# Nanobody interface changes against YhbY

The target was YhbY, an RNA-binding ribosome assembly protein, from a Porticoccaceae bacterium.

Target sequence: MCTNNISKKYLRSLGHKLKPIVFISKNGLSENIKTEIVDAIERHELIKIKIASNCRVEKSRLSKQICEENNAKLIQEIGSIILIFRSSHNPNPKLSNLLRMRDKT

Starting nanobody (VHH): DVQLVESGGGVVQPGGSLRLSCVASGYTVSDAVNGWYRQAPGKEREKVAHIFSDGQTYYADSAKGRFTISRDESKNTVYLQMNSLRPEDTAAYYCRALVRRNYEAYWGQGTLVTVSS

The site on the target comprised a largely acidic helical face (Glu31 to Arg43), a patch from Glu69 to Asn71, and a loop from Arg86 to Leu95. Numbering runs sequentially along each chain rather than by an antibody scheme. Below, residues belong to the binder unless marked as the target's.

All structures and effects reported here were computed, and none was measured. Each step changed the template, meaning the best design so far, and was compared with it.

## CDR3 and CDR2 along the target loop

Step 1. Tyr103→Lys was likely, by prediction, to be highly detrimental to binding relative to the starting template. Tyrosine had rested against target Arg43, Asn92 and Leu95, with a backbone hydrogen bond to that arginine. The variant could not be placed reliably, so ring loss and charge repulsion were only possible explanations.

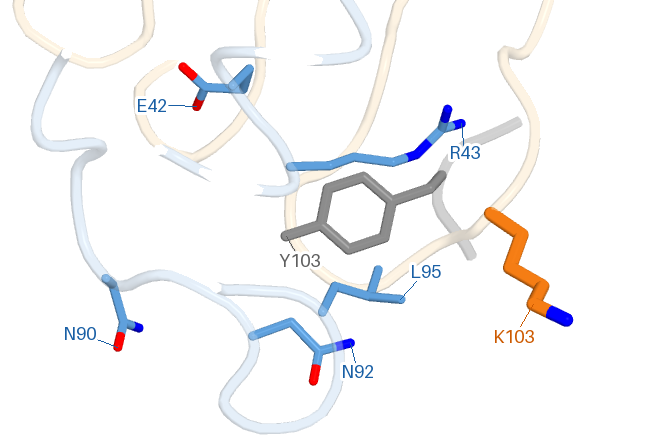
Tyr103→Lys near target Arg43, Asn92 and Leu95, with the old side chain gray, the new one orange and target residues blue. Only one of the repeated predictions is pictured each time, with dashes for its possible hydrogen bonds; the text goes by what most predictions agree on, which may be fewer bonds.

Step 2. Asp54→Thr was a probable wash for predicted binding. A salt bridge to target Arg86 gave way to contact with target Ser88, while Ser53 reached target His89. These gains may have offset the lost charge pair.

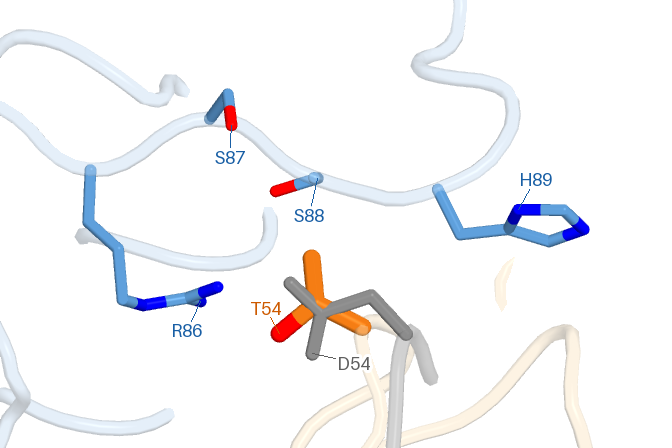
Asp54→Thr beside target Arg86, Ser88 and His89.

Step 3. In our computational screen, Arg100→Tyr was predicted to weaken binding greatly. Arginine had lain against target Asn90 and hydrogen-bonded to its backbone. No dependable arrangement emerged with tyrosine, perhaps because a rigid ring could not reproduce that flexible, polar reach.

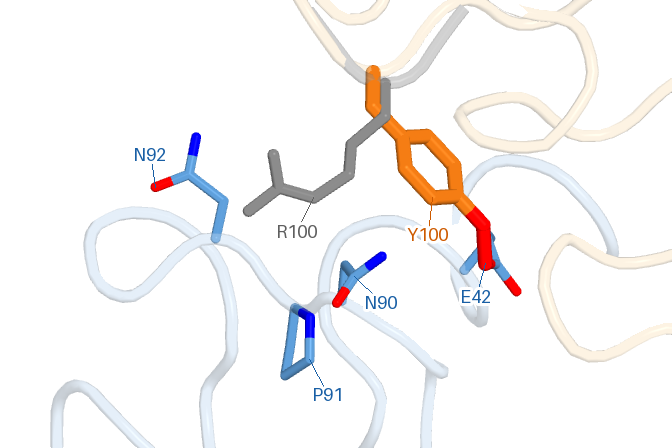
Arg100→Tyr near target Glu42 and Asn90.

Step 4. Ser53→Thr + Asp54→Thr seemed binding-neutral in the model. Thr53 preserved the hydrogen bond to target Glu42 and added one to the backbone of target His89. Thr54 touched target Ser88 and His89 in place of the salt bridge. Small hydroxyl-bearing side chains appeared tolerable here, but neither change was kept.

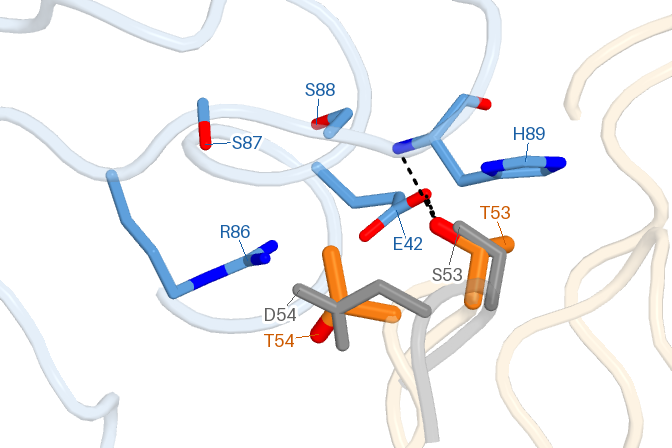
Ser53→Thr + Asp54→Thr with target Glu42, Arg86, Ser88 and His89.

## CDR2 around target Asn70 and Asn71

Step 5. With Thr57→Gly, recognition of the target was expected to continue essentially unaltered. Threonine had only grazed target Asn71, and glycine made no lasting contact. Nearby interactions shifted, with Tyr58 hydrogen-bonding to that asparagine as Gln56 left it, but the threonine side chain seemed dispensable.

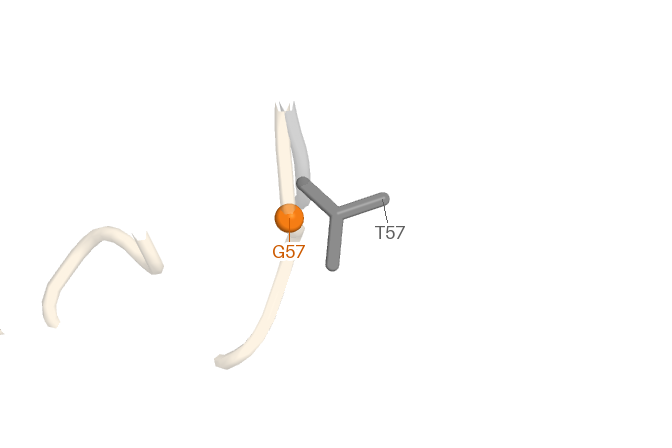
Thr57→Gly, with no target residue near enough to be drawn.

Step 6. Phe52→Tyr + Asp54→Arg was predicted to be detrimental to binding relative to the template. Tyr52 retained the ring's contacts with target Val38, Asn70 and Arg86, reached target Ile41, and hydrogen-bonded to the asparagine. Arg54 lay along target Ser87 to His89 but lost the salt bridge. Placing a positive charge near target Arg86 may have outweighed the added contacts, although neither change was tested alone.

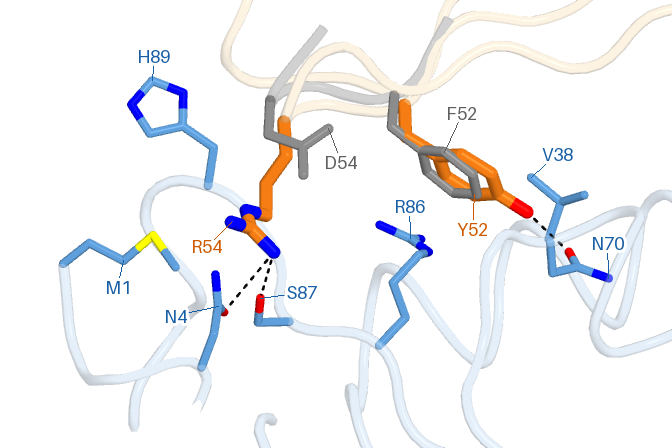
Phe52→Tyr + Asp54→Arg among target Val38, Asn70, Arg86, Ser87 and His89.

## CDR3 against the target helix

Step 7. Leu98→Phe + Arg101→Ser was a probable improvement in predicted binding, and became the template. Phe98 kept leucine's contacts with target Asp39 and Glu42 and extended to target Arg43. Arg100 gained a salt bridge to target Glu42 and a hydrogen bond to the backbone of target His89. Position 101 had no persistent contact before or after. The broader ring was thus a plausible cause, but the pair shared the credit.

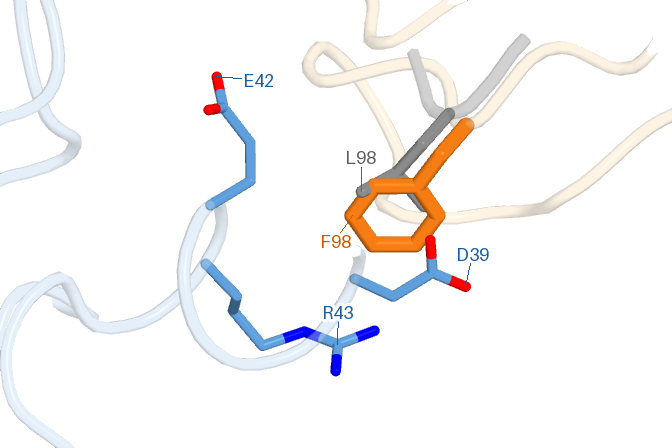
Leu98→Phe beside target Asp39, Glu42 and Arg43.

Step 8. Arg100→Phe was predicted in our screen to weaken binding. The ring still touched target Glu42 but gave up the salt bridge and the hydrogen bonds to the backbone of target His89 and Asn90. A nonpolar side chain probably left these polar partners poorly satisfied.

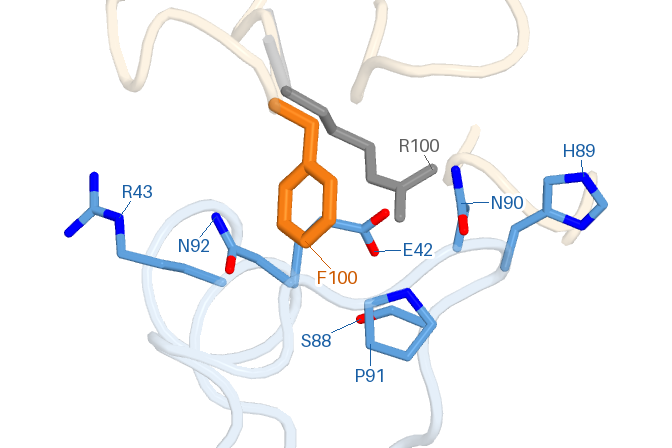
Arg100→Phe near target Glu42, His89 and Asn90.

Step 9. Arg100→Gln seemed to leave modelled binding about where it was. Glutamine also lost the bonds to the loop, but it hydrogen-bonded to target Glu42, while Ser53 picked up the backbone of target His89. Set beside phenylalanine, this suggested that hydrogen bonding mattered more than charge. The template kept arginine.

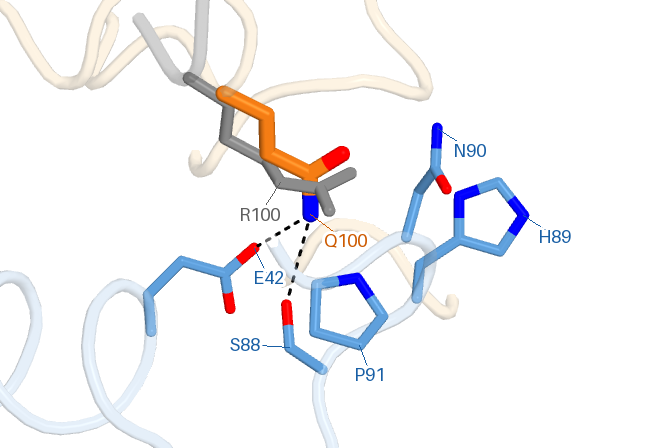
Arg100→Gln with target Glu42, His89 and Asn90.

Step 10. With Phe98→Tyr, recognition was expected to stay much the same. Tyrosine remained against target Asp39 and hydrogen-bonded to target Arg43, while Tyr103 lost its backbone bond to that arginine. The exchange appeared even, and Phe98 stayed.

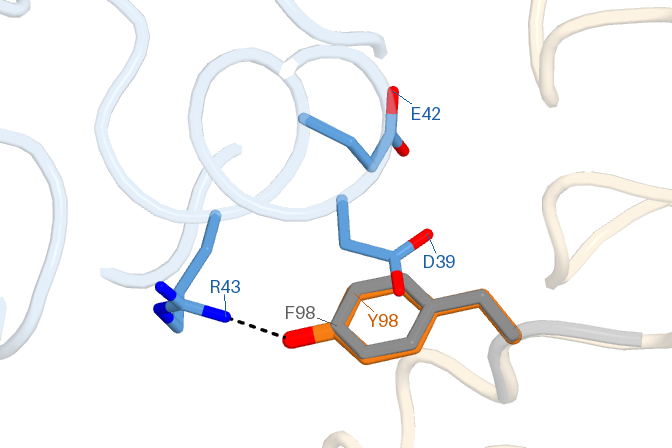
Phe98→Tyr beside target Asp39, Glu42 and Arg43.

Step 11. Tyr103→Lys was likely, by prediction, to benefit binding relative to this template, and was carried forward. Lysine touched only target Arg43, giving up tyrosine's backbone bond and its contacts with target Asn92 and Leu95. Elsewhere, the Ser30 backbone bonded to target Asn90, and both Phe52 and the Ser53 backbone engaged target Glu42, so the gain may have come from a resettled interface. The same change had fared very badly in step 1, and the two backgrounds differed only by Leu98→Phe + Arg101→Ser. Its value evidently depended on one or both of those neighbours.

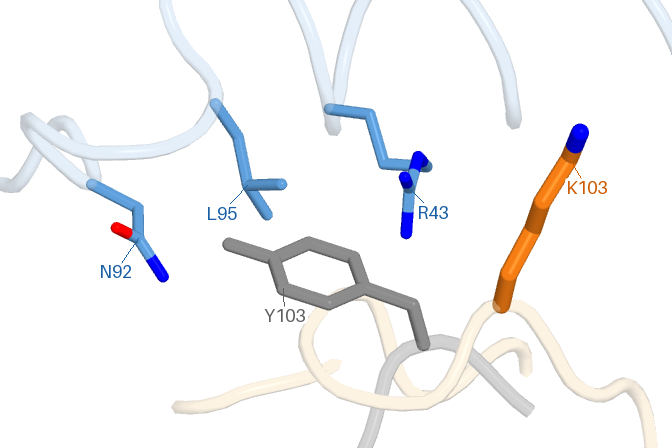
Tyr103→Lys near target Arg43, Asn92 and Leu95.

## The centre of the site, around target Glu42

Step 12. Phe52→Thr + Phe98→Tyr was a probable severe impairment of predicted binding, and yielded no trustworthy complex. Phe52 had spanned target Val38, Ile41, Glu42, Asn70 and Arg86, while Phe98 covered target Asp39 and Arg43. Because Tyr98 had been tolerated earlier, loss of the ring at 52 was the likelier cause, though that comparison involved a different template.

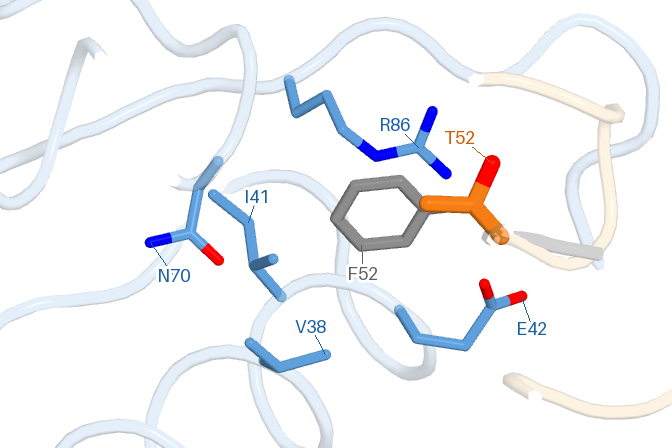
Phe52→Thr, laid onto the earlier design's pose, with target Val38, Ile41, Glu42, Asn70 and Arg86.

Step 13. In our screen, Phe98→Val was predicted to weaken binding sharply. Valine scarcely reached target Asp39 and Arg43, where the ring had rested, and Phe52 lost contact with target Ile41. The short, branched side chain was probably unable to fill the space against the helix.

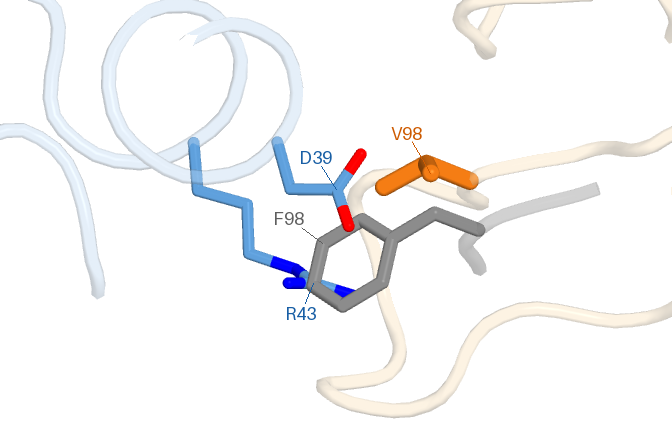
Phe98→Val opposite target Asp39 and Arg43.

Step 14. Ser30→Thr + Arg100→Ile seemed to hurt modelled binding badly. Thr30 lost the backbone bond to target Asn90 and only brushed target His89. Ile100 still touched target Glu42 but lacked arginine's salt bridge and its links to target Arg43, Asn90 and Leu95. This fitted a preference for a flexible polar residue at 100, although Thr30 may have contributed.

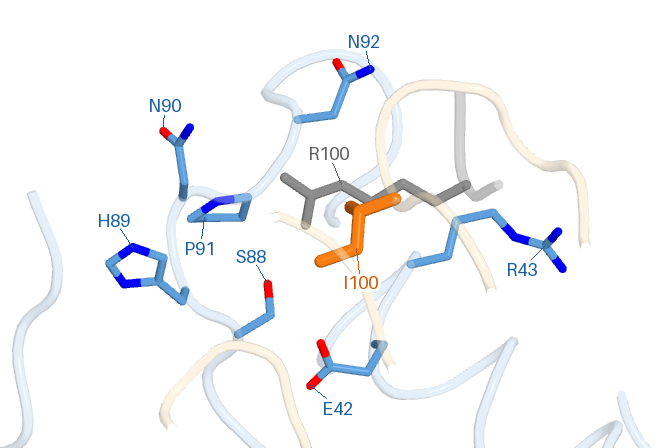
Arg100→Ile near target Glu42, Arg43 and Asn90.

## CDR2 and its surroundings

Step 15. With Asp54→Thr, recognition was expected to deteriorate. Aspartate now held the backbone of target His89 as well as the salt bridge to target Arg86. Threonine hydrogen-bonded to that arginine and touched target Ser88, but Ser30 and Ser53 lost their bonds to target Asn90. Neutral in step 2, the change may now have disturbed a more connected network.

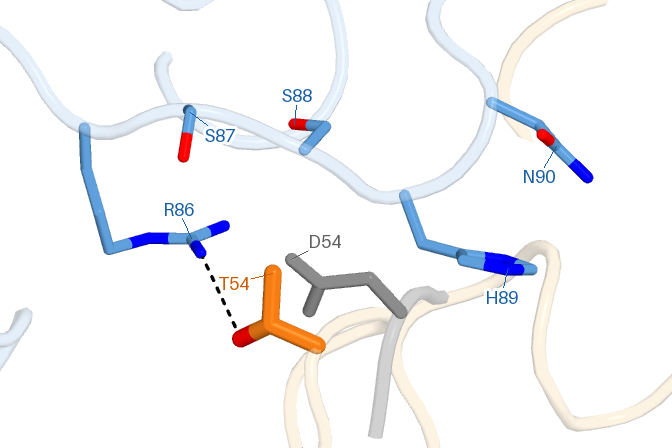
Asp54→Thr beside target Arg86, Ser88, His89 and Asn90.

Step 16. Tyr58→Gly was predicted to be beneficial for binding, and the variant became the template. Tyrosine had leaned on target Glu69, which glycine hardly reached. Framework Glu44 gained contact with target Glu31, but like charges also drew close: Glu46 to target Glu31, and Asp61 to target Glu69. These contacts did not explain the gain.

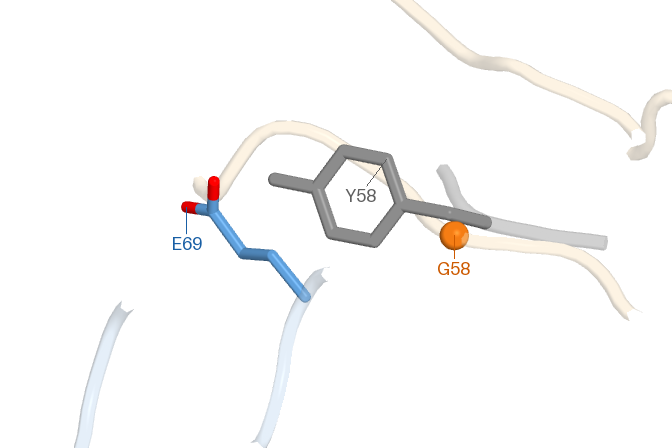
Tyr58→Gly beside target Glu69.

Step 17. Tyr59→His + Phe98→Leu was a probable impairment of predicted binding. Either residue at 59 merely skimmed target Glu69. Leucine kept the ring's partners, target Asp39 and Arg43, but Asp54 and Gln56 lost hydrogen bonds to the target loop's backbone. The result agreed with an aromatic preference at 98 without isolating it.

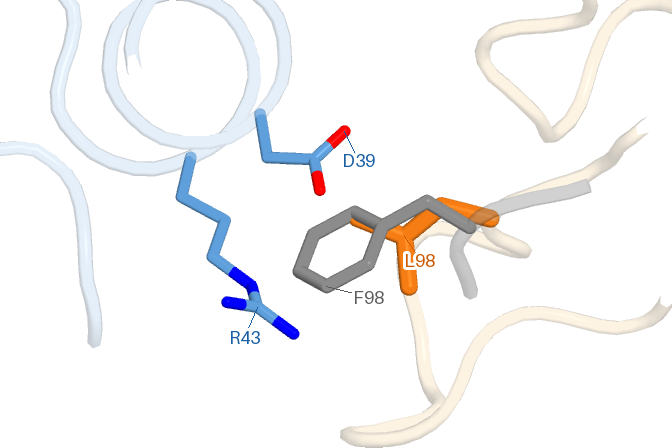
Phe98→Leu opposite target Asp39 and Arg43.

## The whole interface

The best design came from step 16 and carried Tyr58→Gly + Leu98→Phe + Arg101→Ser + Tyr103→Lys. It was predicted to bind far better than the start, with a confidently modelled interface.

Final sequence: DVQLVESGGGVVQPGGSLRLSCVASGYTVSDAVNGWYRQAPGKEREKVAHIFSDGQTGYADSAKGRFTISRDESKNTVYLQMNSLRPEDTAAYYCRAFVRSNKEAYWGQGTLVTVSS

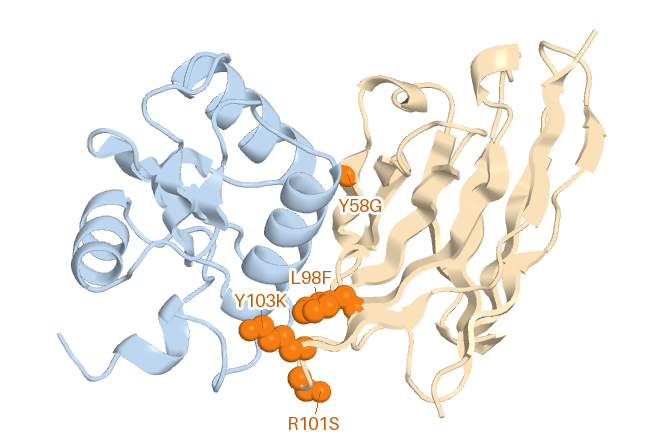
The final complex, with the target pale blue, the binder pale orange and side chains that differ from the start as orange spheres.

The predictions favored aromatic rings against the target helix, surrounded by polar contacts. Phe52 covered the patch around target Val38 and Ile41, and either phenylalanine or tyrosine at 98 reached target Asp39 and Arg43. Position 100 suited a flexible hydrogen-bond donor, arginine or glutamine, facing target Glu42. A small hydroxyl side chain at 53 met the same glutamate, and aspartate at 54 paired with target Arg86. Arg96 formed a salt bridge with target Asp39 and Tyr37 hydrogen-bonded to target Thr35 in both the starting and final designs, but neither was varied.

The predictions disfavored valine at 98 and rings at 100. Isoleucine at 100, threonine at 52 and arginine at 54 were also suspect, though each was seen only alongside another change. Glycine at 58 and lysine at 103 were favored over tyrosines that touched more of the target, the lysine only once Phe98 and Ser101 were present. For this target, the predictions favored keeping the central rings and their polar neighbours, and judging the surrounding positions afresh on each new template.